Nanobody mutations against a DUF86 domain-containing protein

The target is a DUF86 domain-containing protein from uncultured Selenomonas sp.

Target sequence: MIISERDAHILQKMTQHCDEIYETLQYFGATKEEFLGNSICHGAACMEFQLVGEGIKLLSRNILGNGPEVPWNRIQEMGDFIGTQYYNADFEKIWDRIHEDIPVLREYCANLLKENNYEIIRVSPIPRK

Starting nanobody, numbered sequentially: QVQLVESGGGLVQAGGSLRLSCAASRRDLFYYAFAWFRQAPGKEREFVAKIDWFDGSTTYGDSVKGRFTISRDKGKNTVYLQMDSLKPEDTAVYYCAAILKGRSTNRAEAYQYWGQGTQVTVSS

Co-folded model of the target and the binder:
């Protein structure tokens, strides 16, 4: 499908935020135990997750409809929960969304950008732990 | 669009060993799980092993457990299958496949990306 420059920019930011979640996990050793027990790790990852969810709200409806396999609602709802009720956050559930849902959304966004000749904005490596 | 290229197949005597390699063409492999499947003539593709690229967790088919080891080298973007104690029944074309980690499964039909295959022949 053809996308507007506005939607392309939103998709680029969303893929960048997805990659930042994984760069954060990798920086801290990429284990579930580290994520659950380290507030710097899960705080940074959750901020990026929330920003992915904000991107979903900004995308044109036809982009969501073109990707029915993407769990748009589940990702957006988790992002909203992080943004409004973080002190009640269930980090096991957030871990599950990161590993089950984020890859699906990220691949869809990246493929749509490539189909429209937009570049994927690369995440700079996080310097030393 | 993950491109996969297998290598390392060949002829080996029963009891011998081979190491298969699967080179992947992308930098964002941490979104994917990788698997080896095999297909003997006249049979359906059989699940051999899978690995989650990000955390390294593995699963093995019952017929190869204890004899085969799947691994990955993040620096080389390569998945390996170390095959030890080979039997004539292991003779097949071996395929590398990739799937998004949230959809990971032992069923061949679910996999999104496939290599061309490499022949392994185990003589008695």
């Amino acid at each position: 499908m053809i996308i507007s420059e506005r939607d392309a920019h939103i998709l680029q930011k969303m893929t960048q935020h997805c990659d930042e979640i994984y760069e954060t996990l990798q920086y801290f050793g990429a284990t579930k135990e580290e994520f659950l027990g380290n507030s710097i790790c899960h705080g940074a990852a959750c901020m990026e997750f929330q920003l992915v969810g904000e991107g979903i709200k900004l995308l044109s409806r036809n982009i969501l409809g073109n990707g029915p396999e993407v769990p748009w609602n589940r990702i957006q709802e988790m992002g909203d929960f992080i943004g409004t009720q973080y002190y009640n956050a269930d980090f096991e559930k957030i871990w599950d969304r990161i590993h089950e849902d984020i890859p699906v959304l990220r691949e869809y966004c990246a493929n749509l950008l490539k189909e429209n000749n937009y570049e994927i904005i690369r995440v700079s490596p996080i310097p030393r732990k | 669009q993950v491109q996969l290229v297998e290598s390392g197949g060949g002829l080996v005597q029963a009891g011998g060993s081979l190491r298969l390699s699967c080179a992947a063409s992308r930098r964002d492999l941490f979104y994917y799980a990788f698997a080896w499947f095999r297909q003997a003539p006249g049979k359906e593709r059989e699940f051999v092993a899978k690995i989650d690229w990000f955390d390294g967790s593995t699963t093995y088919g019952d017929s190869v457990k204890g004899r085969f080891t799947i691994s990955r080298d993040k620096g080389k973007n390569t998945v390996y299958l170390q095959m030890d104690s080979l039997k004539p029944e292991d003779t097949a074309v071996y395929y590398c496949a990739a799937i998004l980690k949230g959809r990971s499964t032992n069923r061949a039909e679910a996999y999104q990306y496939w290599g061309q295959g490499t022949q392994v022949t185990v003589s008695s």

All structures and binding effects here are computed predictions, and none comes from an experiment.

Step 1. The binder mutations are Y31F, F54W and R103K. In CDR1, Tyr31 hydrogen-bonds to target Cys18 and Asp19 and packs against Tyr22, Pro103 and Arg106. Phe54 in CDR2 rests on target Tyr22, Leu25, Ala30 and His99, while Arg103 in CDR3 grazes Glu69 and Val104. Predicted binding worsens sharply. No reliable pose emerges, possibly because phenylalanine lacks tyrosine's hydrogen-bonding hydroxyl or tryptophan is too bulky.

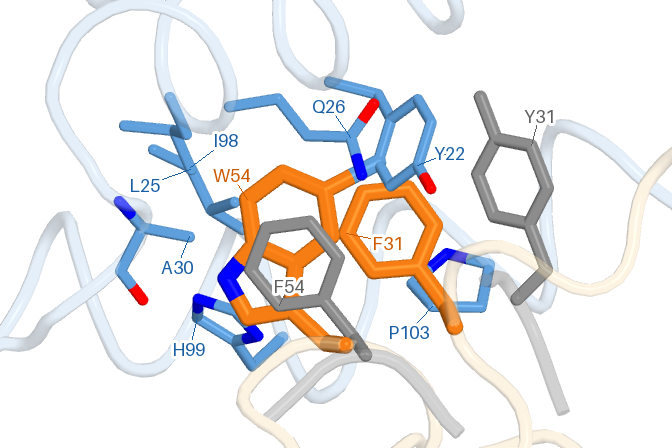
Y31F and F54W near target Tyr22, Leu25 and Pro103, with old side chains gray, new ones orange and target residues blue. Only one of the repeated predictions is pictured each time, with dashes for its possible hydrogen bonds; only those that persist from model to model count as bonds in the text.

Step 2. Y31A and F54L change the same two aromatics, and L100F replaces a CDR3 leucine lying on target Pro103, Val104 and Glu107. The trio is worth a look, because it severely impairs modelled binding. The complex is unresolved. Losing Tyr31's ring and hydroxyl is a plausible cause, though not an isolated one.

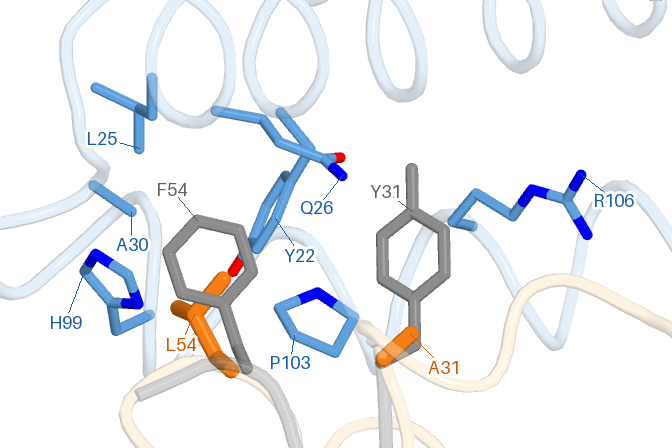
F54L and Y31A, overlaid on the parent pose near target Tyr22, Leu25 and Pro103.

Step 3. Y31R comes with Y32R and Y113D, which replace two tyrosines hydrogen-bonded to target Glu107. These likely make a much looser binder than the parent sequence, by prediction. Without a dependable pose, I can only suspect charge repulsion: Arg31 would sit near target Arg106, and Asp113 near Glu107.

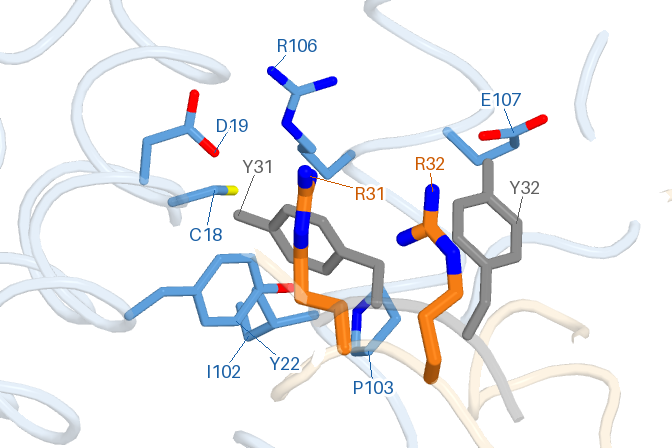
Y31R and Y32R near target Asp19, Arg106 and Glu107.

Step 4. L100D and G102N alter CDR3, where Leu100 covers target Pro103 and Val104 and Gly102 brushes His99 and Glu100. The pair is expected to lower affinity greatly. The model cannot place the binder with confidence. Aspartate probably suits a greasy patch beside target Glu107 poorly.

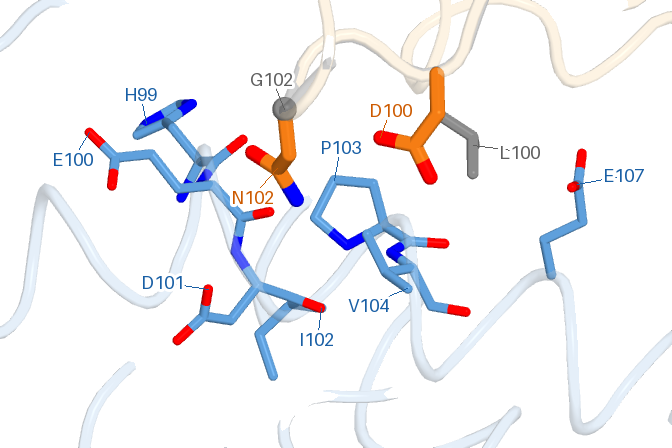
L100D and G102N, overlaid on the parent pose near target His99, Pro103 and Val104.

Step 5. Next come K101L, T105S and E109S. Binder Lys101 hydrogen-bonds to target His99 and leans on Pro103, while the other two make no lasting contact. Predicted binding drops steeply. No convincing pose remains. Leucine lacks lysine's reach and amino group, although the serines might also disturb the loop.

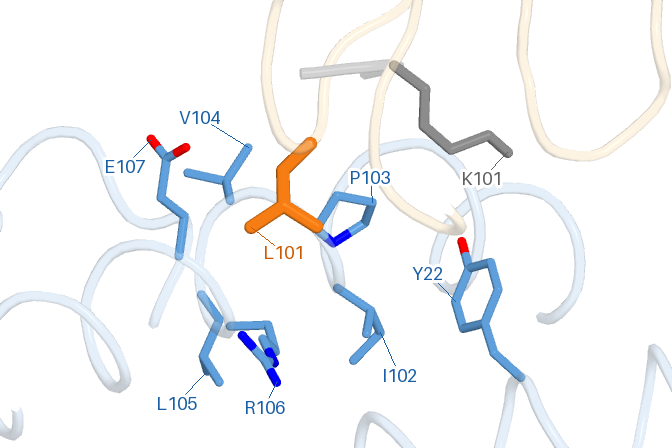
K101L, overlaid on the parent pose near target Tyr22 and Pro103.

Step 6. R27P removes a CDR1 arginine lying against the like-charged target Arg122, and L100M changes the leucine on target Pro103 and Val104. Together they badly impair modelled binding. The docking is uncertain. Proline may distort CDR1, or flexible methionine may fit less snugly than leucine.

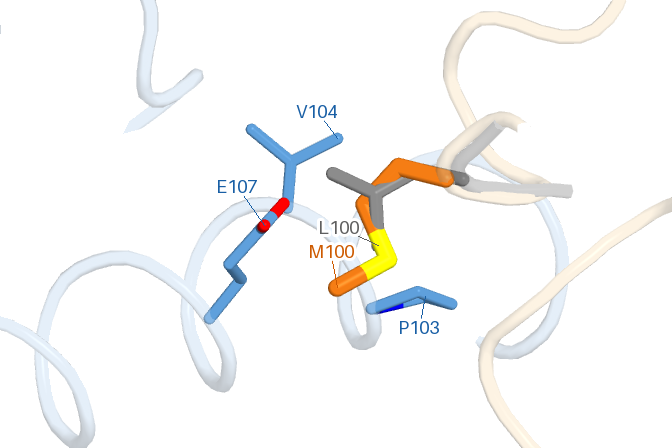
L100M beside target Pro103, Val104 and Glu107.

Step 7. Y32G removes a hydrogen-bond partner of target Glu107, and F54L trims the side chain on target Tyr22 and Leu25. The prediction is a far looser binder than the parent sequence. There is no trustworthy pose, but glycine could both forfeit that bond and slacken CDR1.

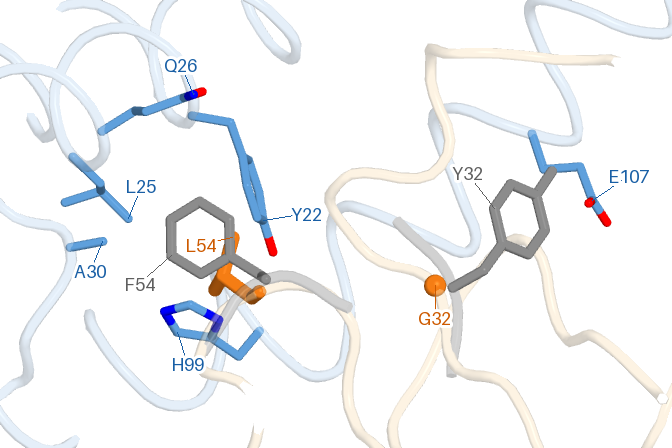
F54L and Y32G, overlaid on the parent pose near target Tyr22, Leu25 and Glu107.

Step 8. Y31H accompanies F54L, changing both binder rings that flank target Tyr22. These mutations are expected to reduce affinity heavily. No clear binding mode appears. Histidine is shorter than tyrosine and may not reach target Cys18 and Asp19.

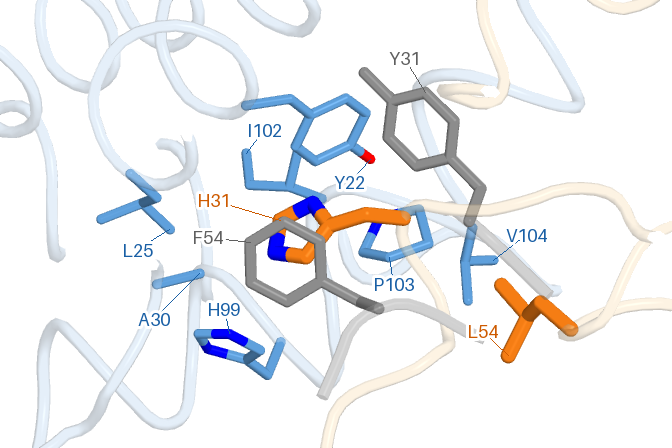
Y31H and F54L near target Tyr22, Leu25 and Pro103.

Step 9. F54W enlarges the ring on target Tyr22 and Leu25, while Q112F replaces a CDR3 glutamine hydrogen-bonded to target Glu107. Computed binding worsens greatly. The pose is again unreliable. Phenylalanine cannot donate that hydrogen bond, and tryptophan may crowd its site.

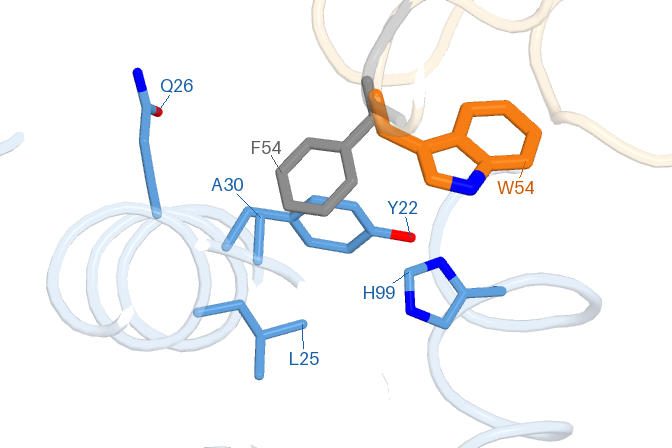
F54W, overlaid on the parent pose near target Tyr22, Leu25 and His99.

Step 10. G102Y puts a ring where glycine skims target His99 and Glu100, and Y113F removes a hydroxyl from a partner of target Glu107. This impairs predicted binding, though less drastically. With no settled pose, either crowding or the missing hydrogen bond could be responsible.

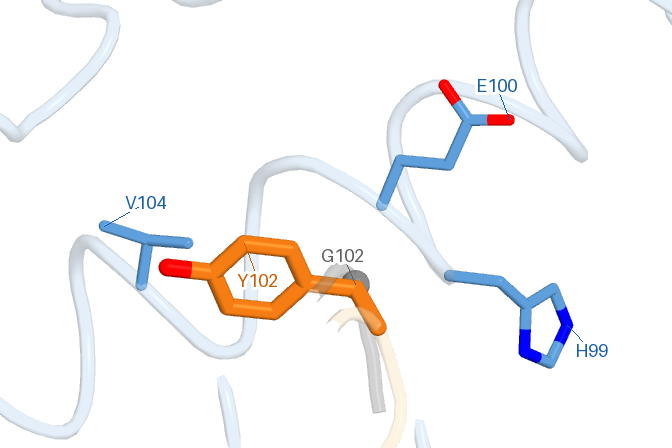
G102Y near target His99, Glu100 and Val104.

Step 11. R26Q neutralizes a CDR1 arginine close to target Arg106, and F54L again replaces the ring on target Tyr22, Leu25, Ala30 and His99. The model predicts a tighter binder, which becomes the parent sequence. Binder Gln26 only grazes Arg106. Leu54 keeps the first three contacts and trades His99 for target Gln26, while binder Lys101 now packs against His99. Reduced repulsion may help, but the two mutations cannot be separated. Since leucine is workable here, its companions in steps 2, 7 and 8 look more suspect.

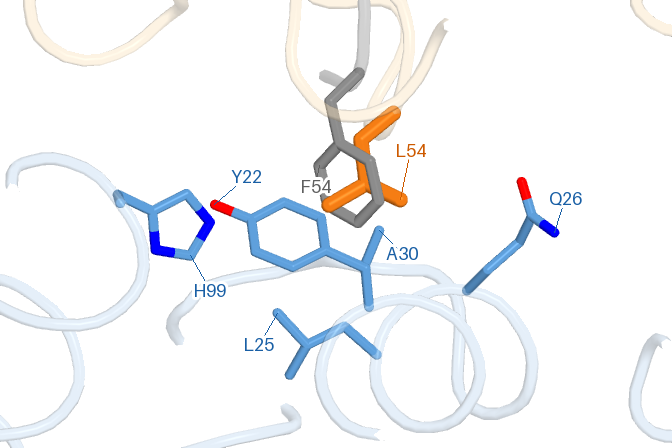
F54L among target Tyr22, Leu25, Gln26, Ala30 and His99.

Step 12. Q26Y replaces the glutamine near target Arg106, and K101M replaces the lysine that packs on target Tyr22, His99 and Pro103 and hydrogen-bonds to His99. Affinity is expected to fall sharply. No credible pose results. As in step 5, position 101 loses its amino group, which suggests that hydrophobic packing alone is insufficient there.

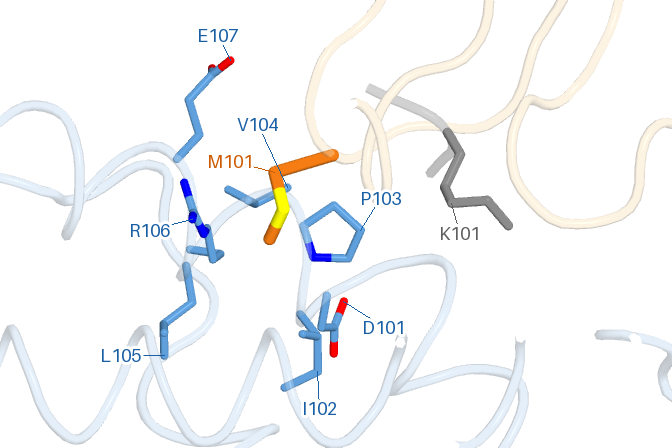
K101M, overlaid on the parent pose near target Pro103, Val104 and Glu107.

Step 13. Q26K and R103K change two light contacts, binder Gln26 with target Arg106 and binder Arg103 with target Glu69 and Val104. Predicted binding worsens. Lys26 brings positive charge back beside Arg106, Lys103 grazes only Val104, and binder Tyr31 loses its packing on target Asp19. Renewed repulsion would fit step 11, though R103K may contribute.

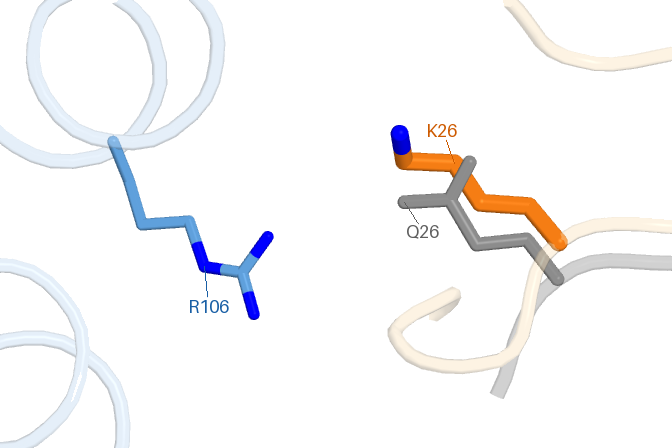
Q26K beside target Arg106.

Step 14. D28E lengthens a CDR1 aspartate that salt-bridges to target Arg106 and lies near Asp19, while A33I changes a residue with no stable target contact. The pair improves modelled binding, and both carry forward. Glu28 packs on target Asp19 and Arg106, but loses the salt bridge and lies near the negative charges of Asp19 and Glu23. Ile33 stays off the target. These contacts don't readily explain the gain, though isoleucine might support the loop from within.

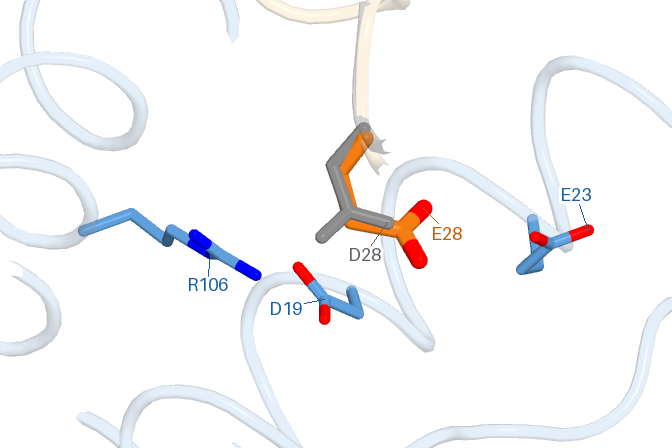
D28E near target Asp19, Glu23 and Arg106.

Step 15. E28D shortens the glutamate resting on target Asp19 and Arg106, and F30R replaces a CDR1 ring packed on target Tyr22 and Glu23. The prediction is a looser binder than the parent sequence. Arg30 keeps the Tyr22 packing and salt-bridges to Glu23, but Asp28 retains only its unfavorable proximity to Asp19. Binder Tyr31 stops packing on Asp19, and hydrogen bonds from binder Lys74 to target Gln26 and binder Gln112 to target Glu107 disappear. Those losses may outweigh the new bridge.

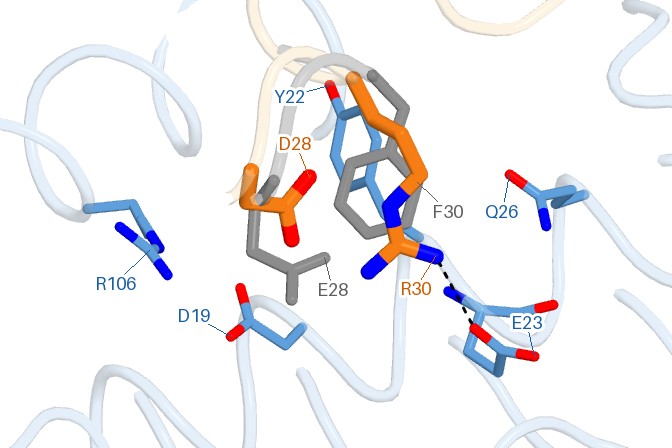
F30R and E28D near target Asp19, Tyr22, Glu23 and Arg106.

Step 16. E28D and F30R are applied to the same parent sequence along with R27G, which removes the arginine pressed against target Arg122. This combination is expected to raise affinity, and all three are kept. Gly27 makes no lasting contact. Positions 28 and 30 behave as in step 15, and the Tyr31 and Lys74 losses recur, but Gln112 keeps its bond to target Glu107. R27G is the only difference between the two variants, so it earns the credit for the turnaround, probably by relieving repulsion or letting CDR1 relax.

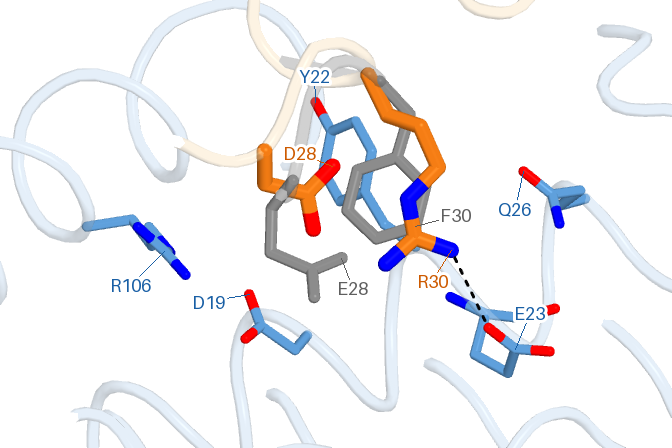
F30R and E28D with target Asp19, Tyr22, Glu23, Gln26 and Arg106.

The best design comes from step 16 and carries R26Q, R27G, F30R, A33I and F54L. It is predicted to bind far better than the start, with a confidently modelled interface.

Final sequence: QVQLVESGGGLVQAGGSLRLSCAASQGDLRYYIFAWFRQAPGKEREFVAKIDWLDGSTTYGDSVKGRFTISRDKGKNTVYLQMDSLKPEDTAVYYCAAILKGRSTNRAEAYQYWGQGTQVTVSS

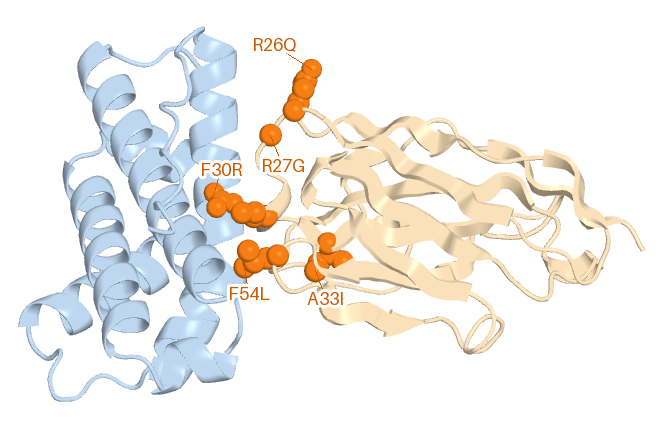
The final complex, with the target pale blue, the binder pale orange and side chains that differ from the start as orange spheres.

For this target, the predictions favor binder Tyr31, whose ring packs among target Tyr22, Pro103 and Arg106 while it hydrogen-bonds to Cys18 and Asp19. They favor moderately sized hydrophobic side chains at Leu54, on target Tyr22 and Leu25, and at Leu100, on target Pro103 and Val104. Binder Lys101 lies along target Tyr22 and His99, and Gly102 forms a backbone hydrogen bond with His99. Target Glu107 is best served by hydrogen-bond donors, here Tyr32, Gln112 and Tyr113. Binder Arg30 can pair with target Glu23, although it came out ahead only alongside Gly27.

The predictions argue against positive charge at binder positions 26 and 27, which face target arginines, and against replacing Tyr31, Leu100, Lys101 or the Glu107 partners. Those replacements always came with other mutations, so each position's individual importance remains an inference.